Residue replacements in a minibinder against FabZ

The surface covered by this 86-residue minibinder spanned helices, strands and loops of FabZ, a 3-hydroxyacyl-[acyl-carrier-protein] dehydratase from Acidobacteriota, and presented a mixture of hydrophobic, polar and charged side chains. All structures and binding outcomes here were predicted by computation, and none came from an experiment.

Target sequence: MEYLALLPHTPPMRLVEDVVSVEPGVQAVCRRQTRQGDFYFQGHFPDRPVVPAVVLIELLAQTGGLAAGAPRPGEPHRPHALRLAAVDGFRFPAGCGADVLLEATARIAGRLGGLFKIEGTVTADGVVVAKGSLTLADVGTRG

Starting binder sequence: SRRIPILKGRTMGNFPSEDPNLMPVNIYWFEREPDGELDANMVIVLLPADPEADAEGREIAEEILDQFPNVEEVWIALPDPQFYRR

Backbone model:
Amino acid sequence: MEYLALLPHTPPMRLVEDVVSVEPGVQAVCRRQTRQGDFYFQGHFPDRPVVPAVVLIELLAQTGGLAAGAPRPGEPHRPHALRLAAVDGFRFPAGCGADVLLEATARIAGRLGGLFKIEGTVTADGVVVAKGSLTLADVGTRG
Amino acid sequence: SRRIPILKGRTMGNFPSEDPNLMPVNIYWFEREPDGELDANMVIVLLPADPEADAEGREIAEEILDQFPNVEEVWIALPDPQFYRR
């Protein structure tokens, strides 16, 4: 997966498993299959698996990182140090557990210098489980 | 993002540290608002590299839980992610 290689994370912290699409500077759509043995279910919760809200946010951050960091057509690949700088306005209208397909959609809603405003939605088997805004910052080596 | 007293004196934000022994760590906490909605908060803190990062992260999480009665979860995005609940 060429786009997966752009993410600096490795399993288990690379939550994106499949890249459906990347439109550089515009949008990305990624997927993850949740499973009974996933690390974030350990102790969350002893009687039933529930995907933590932070995992949904991080999946969107990685997806948004592809939208913001992937090279545009005709541009040379440029290494990015993208950091999640803010979360804002998140809602979690439904929960989800193991054995569902998560789909994260991250759209670039704005850009100011090295800051990218991302609007994101995660669905679990088609049901919205998270929606909100992220800010990613390009921090470089000595920003 | 609201000021947290335990984060006083720590470098926060998204720019790189000049100290190569520090790494950026995302700390999330989730507040239950009066309307029943869960509000997500996040800061980036520069912490010492492994192995001391887990202990400092736990200290910060415990202080957030102690200082904010409406916080239900704190999650530390370290190499081995950790979470803390009431």

Each step made a pair of replacements in the template, meaning the best design up to that point, and was compared with it.

Step 1 put histidine in place of Phe30 and arginine in place of Met42, on the binder's third and fourth strands. The starting design could not be placed reliably on the target, so none of its residues had known partners. The variant ranked worse and had no dependable placement either. Two hydrophobic side chains had become polar, but no contacts could tie that to the result.

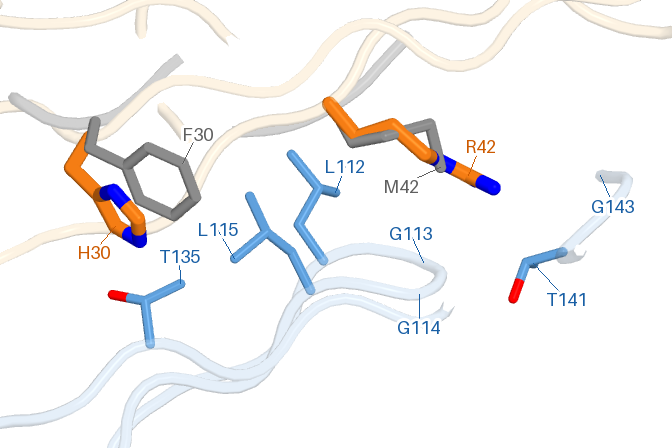
Histidine in place of Phe30 and arginine in place of Met42 near target Leu112, Leu115 and Thr135, with the old binder laid onto the new pose (old side chains gray, new ones orange, target residues blue). In every panel, a dashed line is a polar contact in that particular model; only those that persist from model to model count as bonds in the text.

Step 2 tried histidine in place of Glu18, in a binder loop, and methionine in place of Trp75, on the fifth strand. Predicted binding was weaker. The pair removed a negative charge and a broad aromatic ring, and with the pose still uncertain, neither loss could be singled out.

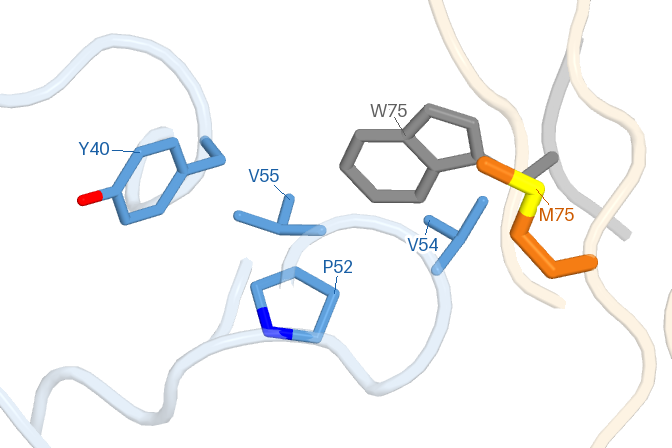
Methionine in place of Trp75, with target Tyr40, Pro52, Val54 and Val55.

In step 3 the binder received tryptophan in place of Tyr28, on the third strand, and isoleucine in place of Arg85, in the loop near its C terminus. This was predicted to impair binding. Extra hydrophobic bulk at these positions did not give the binder a definite seat on the target.

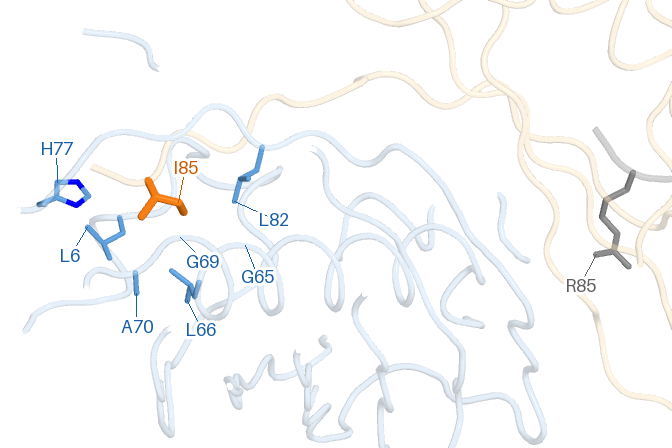
Isoleucine in place of Arg85 near target Leu6, Leu66, Ala70 and Leu82, with the old binder laid onto the new pose.

Step 4 combined leucine in place of Met42 with serine in place of Glu73, on the binder's fourth and fifth strands. Predicted affinity was lower. Leucine is branched and less flexible than methionine, and serine lacks the reach and charge of glutamate, but the complex was too uncertain to show which difference mattered.

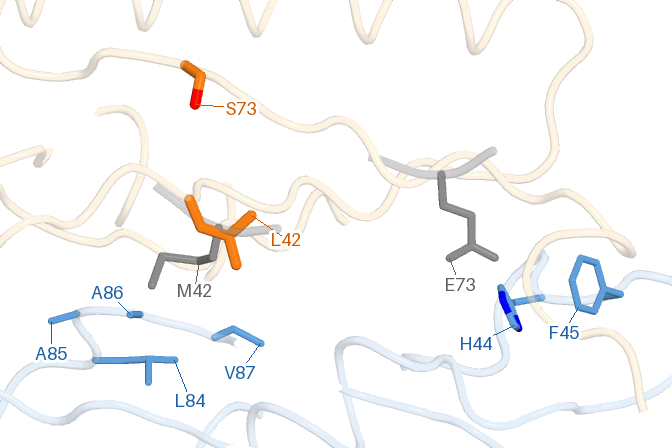
Leucine in place of Met42 and serine in place of Glu73, with target His44, Phe45 and Leu84 through Val87.

Valine in place of Leu22, on the binder's third strand, and arginine in place of Phe83, in its terminal loop, made up step 5. The design ranked worse. It had a shorter aliphatic side chain and a charge where a ring had been, and again there was no trustworthy interface to interpret.

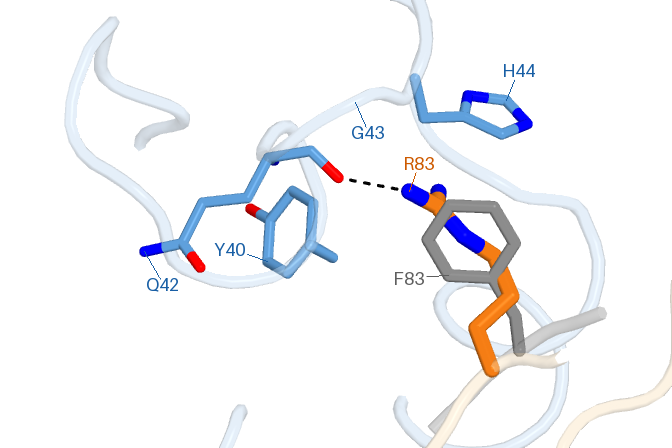
Arginine in place of Phe83, with target Tyr40, Gln42, Gly43 and His44.

Step 6 changed two neighbors on one face of the binder's third strand, with leucine in place of Asn26 and isoleucine in place of Tyr28. The replacements were predicted to impair binding. Both removed side-chain hydrogen-bonding groups, although the unresolved pose left the cause open.

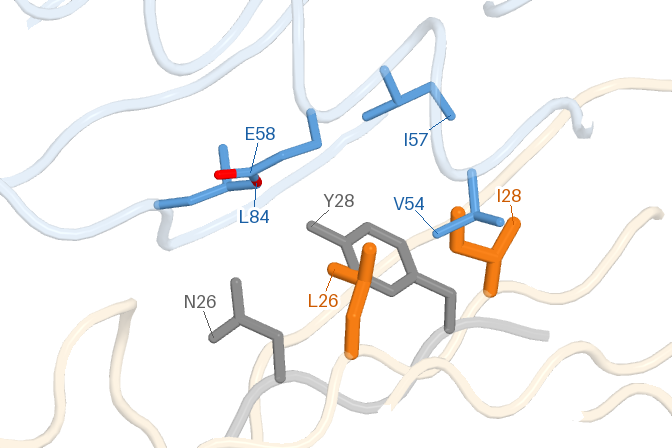
Isoleucine in place of Tyr28 and leucine in place of Asn26, with target Val54, Ile57, Glu58 and Leu84.

Step 7 introduced tyrosine in place of Asn14, on the binder's second strand, and methionine in place of Tyr28. Predicted binding came out weaker. Adding a ring on one strand while removing one from another left the binder's position as doubtful as before.

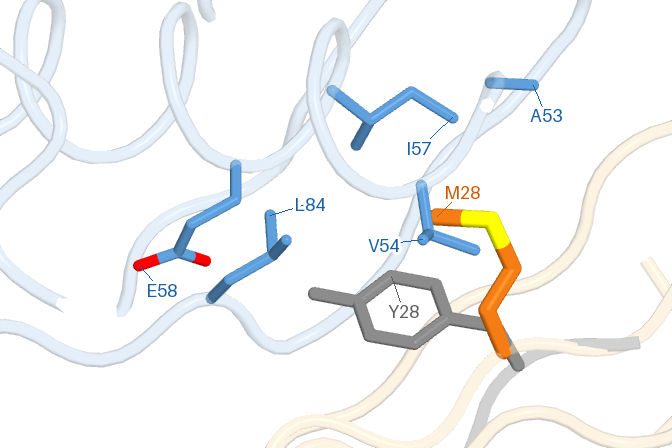
Methionine in place of Tyr28, with target Ala53, Val54, Ile57, Glu58 and Leu84.

Step 8 paired two binder replacements already seen separately, methionine in place of Tyr28 and arginine in place of Phe83. This combination also ranked worse, with no settled pose. Every variant lacking Tyr28 had now fallen behind, which hinted that the tyrosine was useful, though each had carried a second change.

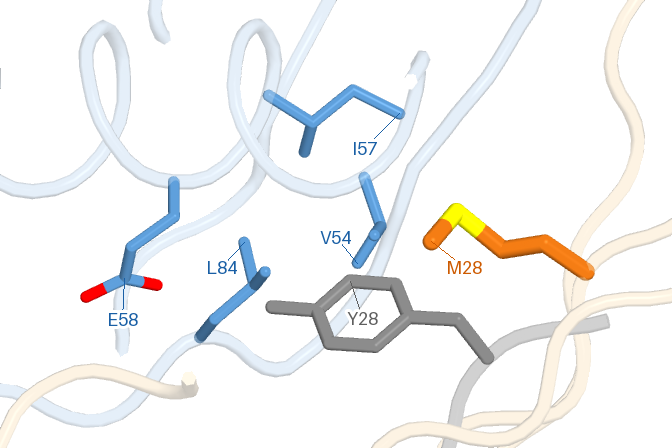
Methionine in place of Tyr28, with target Val54, Ile57, Glu58 and Leu84.

In step 9, glycine went in place of Ala40 on the binder's fourth strand, and asparagine in place of Glu73 on its fifth. Predicted affinity was lower, so the starting design remained the template. Glycine tends to destabilize strands, which may have contributed, but no reliable contacts were available to explain the result.

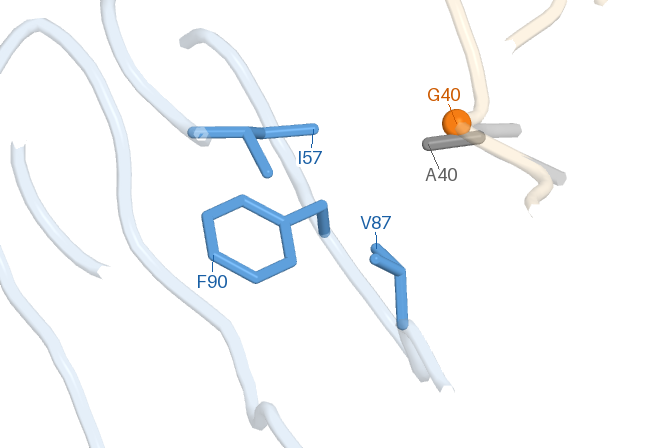
Glycine in place of Ala40, with target Ile57, Val87 and Phe90.

Step 10 put serine in place of Asp39, on the binder's fourth strand, and lysine in place of Glu63, in its helix. The design ranked far better and became the template, carrying both replacements forward.

The binder now had a credible pose. Its Ser39 only grazed target Phe90, Arg91 and Phe92, and its Lys63 made no consistent contact, so direct interactions did not explain so large a gain. The pair removed two negative charges and added a positive one, which may have altered the overall electrostatics, or the small serine may have let its strand settle against the target. Neither replacement was tested alone.

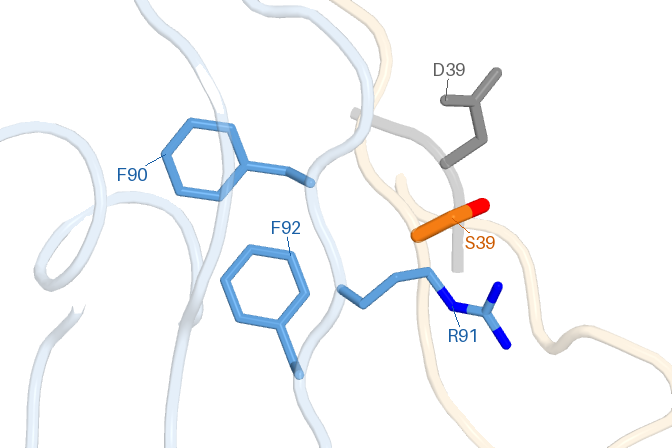
Serine in place of Asp39, with target Phe90, Arg91 and Phe92.

Step 11 tried methionine in place of Glu33, a third-strand binder residue that lay against target Arg91, and proline in place of Asp80, a loop residue with no regular target partner. Predicted binding was far weaker, and the template was kept.

The new Met33 still rested on target Arg91, while binder Glu73 lost its contact with target His44. Methionine could supply packing but no negative charge, so a plausible reading was that the area around this arginine preferred an acid. The proline could also have distorted its loop by restricting the backbone.

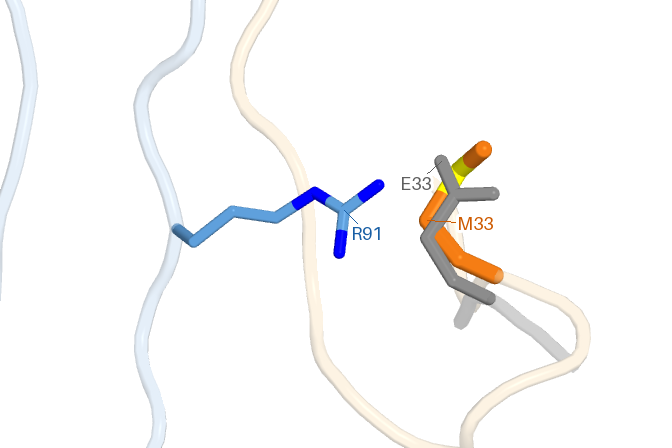
Methionine in place of Glu33, with target Arg91.

Step 12 used leucine in place of Val25 and asparagine in place of Phe83. In the template, Val25 on the third strand brushed target Arg83, and the binder's Phe83 lay against target Gly43 and His44. Predicted affinity was about unchanged, and the variant was not adopted.

Neither new residue held a contact, and the binder shifted. Its Leu7 reached target Val54, and its Arg10 reached target Pro8 and His9. Meanwhile binder Met42, Trp75 and Arg85 came away from target Ala85, His44 and Phe45, respectively. The gains and losses may have roughly canceled, suggesting that the ring at binder position 83 was dispensable.

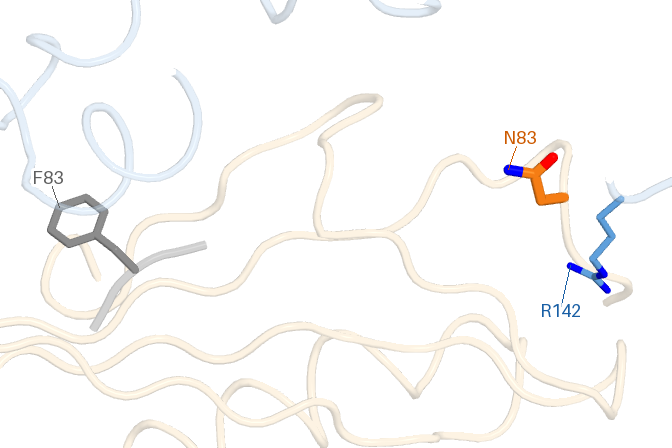
Asparagine in place of Phe83 near target Arg142, with the old binder laid onto the new pose.

For step 13, the replacements were glutamine in place of Phe15, a second-strand binder residue then without a persistent target contact, and valine in place of Ser39, which skimmed target Phe90 through Phe92. The variant ranked far worse.

Val39 pressed against target Arg91, and binder Glu33 lost its contact with that arginine. The branched, nonpolar valine may have displaced a more useful interaction. A need for a small, neutral residue would fit the aspartate, serine and valine results alike, but the loss of Phe15 could also have been responsible here.

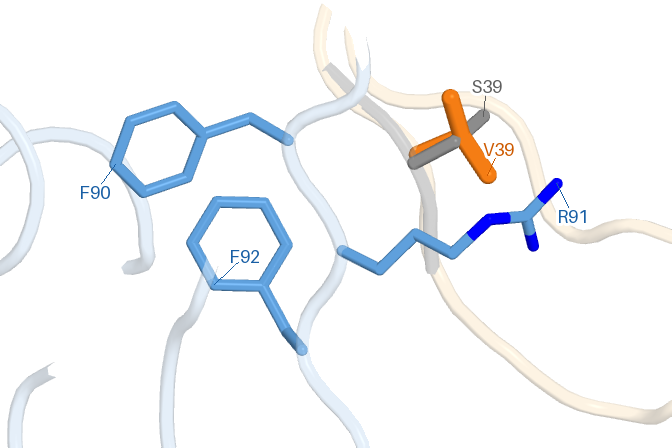
Valine in place of Ser39, with target Phe90, Arg91 and Phe92.

Step 14 put leucine in place of Tyr28 and methionine in place of Arg85. The binder's tyrosine had covered a hydrophobic patch of target Val54, Ile57 and Leu84, and its arginine had leaned on target Phe45. The pair was predicted to impair binding.

Leu28 reached only Val54 of that patch, and Met85 found no lasting partner. The pose moved, bringing binder Leu7 onto target Met13 and Phe39 and binder Arg10 onto target Pro8, while binder Phe83 left target Gly43 and His44. Leucine was probably too short to span the patch. Since a variant with the larger tryptophan had also ranked worse, tyrosine's particular shape may have mattered more than bulk.

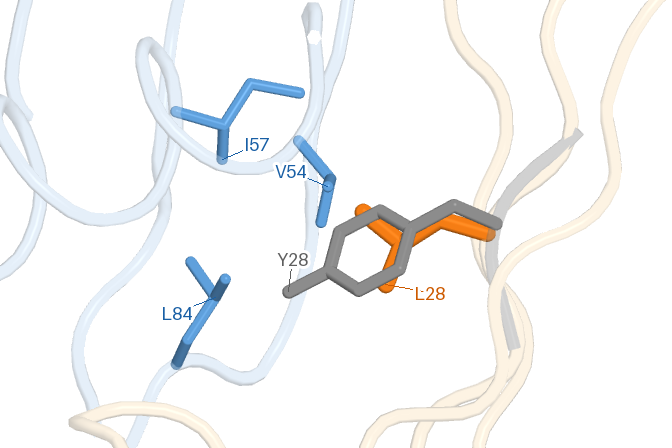
Leucine in place of Tyr28, with target Val54, Ile57 and Leu84.

Step 15 brought valine in place of Asn26, which had hydrogen-bonded to target Arg83, and arginine in place of the binder's Phe83, which had touched target Gly43 and His44. Predicted affinity was lower than the template's.

Neither new side chain engaged the target consistently. In a shifted pose, binder Leu7 gained target Val54 and binder Arg10 gained target Pro8 and His9, but binder Tyr28, Ile44 and Glu73 parted from target Leu84, Ala85 and His44, respectively. Because Phe83 had been removed at no net cost in step 12, the missing hydrogen bond was a reasonable suspect. Still, every variant with arginine at binder position 83 had ranked worse, so the blame could not be assigned.

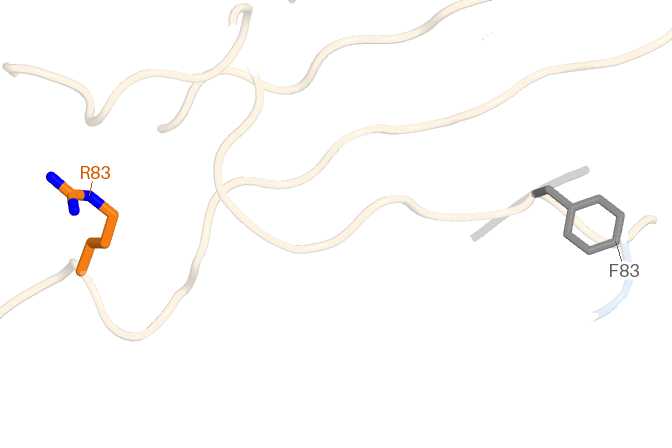
Arginine in place of Phe83, with the old binder laid onto the new pose and no target residue near enough to draw.

Step 16 introduced phenylalanine in place of Pro5, on the binder's first strand, and aspartate in place of Pro24, on its third. Pro5 had no stable target contact, and Pro24 sat against target Arg83. Predicted binding was far stronger, and this design became the template.

Phe5 packed against target His44, and Asp24 turned a simple contact with target Arg83 into a salt bridge. Binder Leu7 gained target Met13 and Val54, and binder Arg10 gained target Pro8. At the other end of the binder, Phe83 and Arg85 let go of target Gly43, His44 and Phe45. An aromatic ring beside histidine and an acid beside arginine were both plausible sources of the gain. Removing prolines may also have helped the strands, since proline lacks the backbone NH used in sheet hydrogen bonds. The two contributions could not be separated.

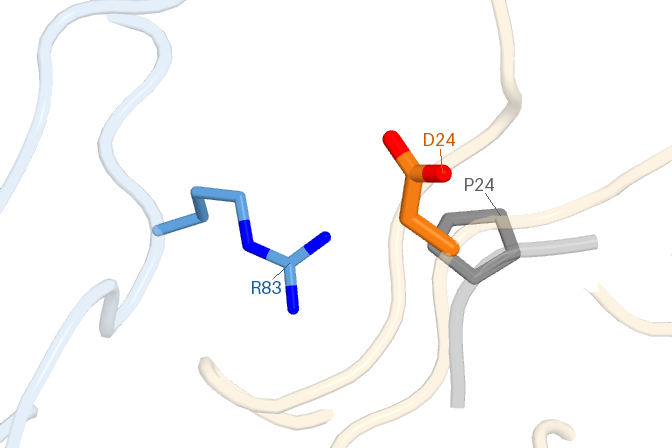
Aspartate in place of Pro24, with target Arg83.

Step 17 tried methionine in place of Leu7 and leucine in place of Met12. On the binder's first strand, Leu7 had touched target Met13, Phe39 and Val54. From a binder loop, Met12 had nestled among target His9, Glu58, Ala61, Gln62, Leu82 and Leu136, with its backbone hydrogen-bonded to target Glu58 and to the backbone of target Leu84. The variant ranked far worse and was discarded.

It could no longer be placed reliably on the target. Although these replacements looked conservative, branched leucine may not have fitted a pocket that accepted slender, flexible methionine, and a misfit could have disturbed the backbone hydrogen bonds too. The change at position 7 may have shared the responsibility.

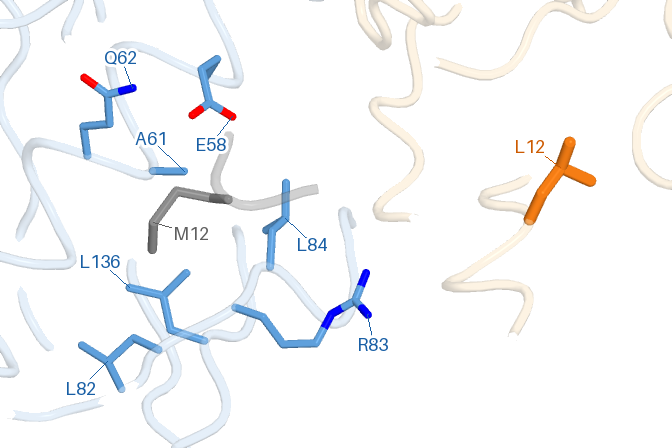
Leucine in place of Met12 among target Glu58, Ala61, Gln62, Leu82, Leu84 and Leu136, with the variant laid onto the earlier design's pose.

The best design overall came from step 16. It carried phenylalanine in place of Pro5, aspartate in place of Pro24, serine in place of Asp39 and lysine in place of Glu63. It ranked far better than the start, and its interface was predicted with confidence.

Final binder sequence: SRRIFILKGRTMGNFPSEDPNLMDVNIYWFEREPDGELSANMVIVLLPADPEADAEGREIAEKILDQFPNVEEVWIALPDPQFYRR

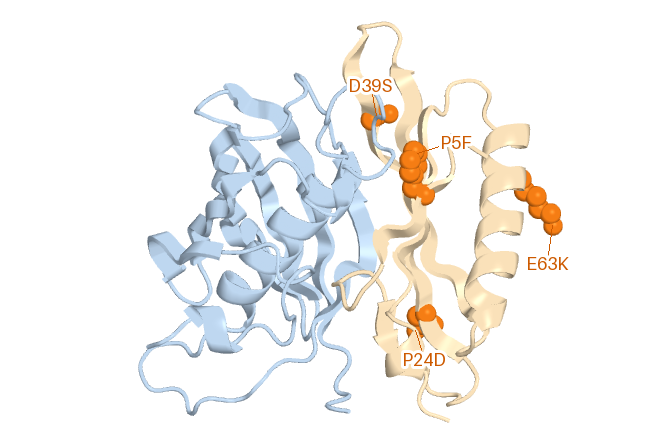
The whole final complex, with the target pale blue, the binder pale orange and the side chains that differ from the start as orange spheres.

The predictions favored a binder with a closely fitted hydrophobic center. Binder Met12 occupied the pocket beside target Glu58 and Leu82, while binder Leu7 covered target Met13, Phe39 and Val54. The binder's aromatic Tyr28 and Phe30 lay over target Val54 and Ile57, and its Met42 and Ile44 followed the target strand around Ala85. Target His44 was met by the rings of binder Phe5 and Trp75 and by a hydrogen bond from binder Glu73.

Around that center, the predictions favored acidic or polar partners for two target arginines. Arg83 took a salt bridge from binder Asp24, a hydrogen bond from binder Asn26 and packing from binder Phe15. Arg91 formed salt bridges with binder Asp35 and Glu37, with binder Glu33 alongside, and nearby binder Leu38 paired backbone to backbone with target Phe92. Several of these positions were never varied, so their roles rested on the modeled structure alone.

With the caution that all replacements came in pairs, the predictions favored keeping a small, neutral residue at binder position 39 and avoiding prolines at 5 and 24. They argued against giving up the tyrosine at 28, the hydrogen-bonding side chain at 26 or the acid at 33, and against treating leucine and methionine as interchangeable at 7 and 12.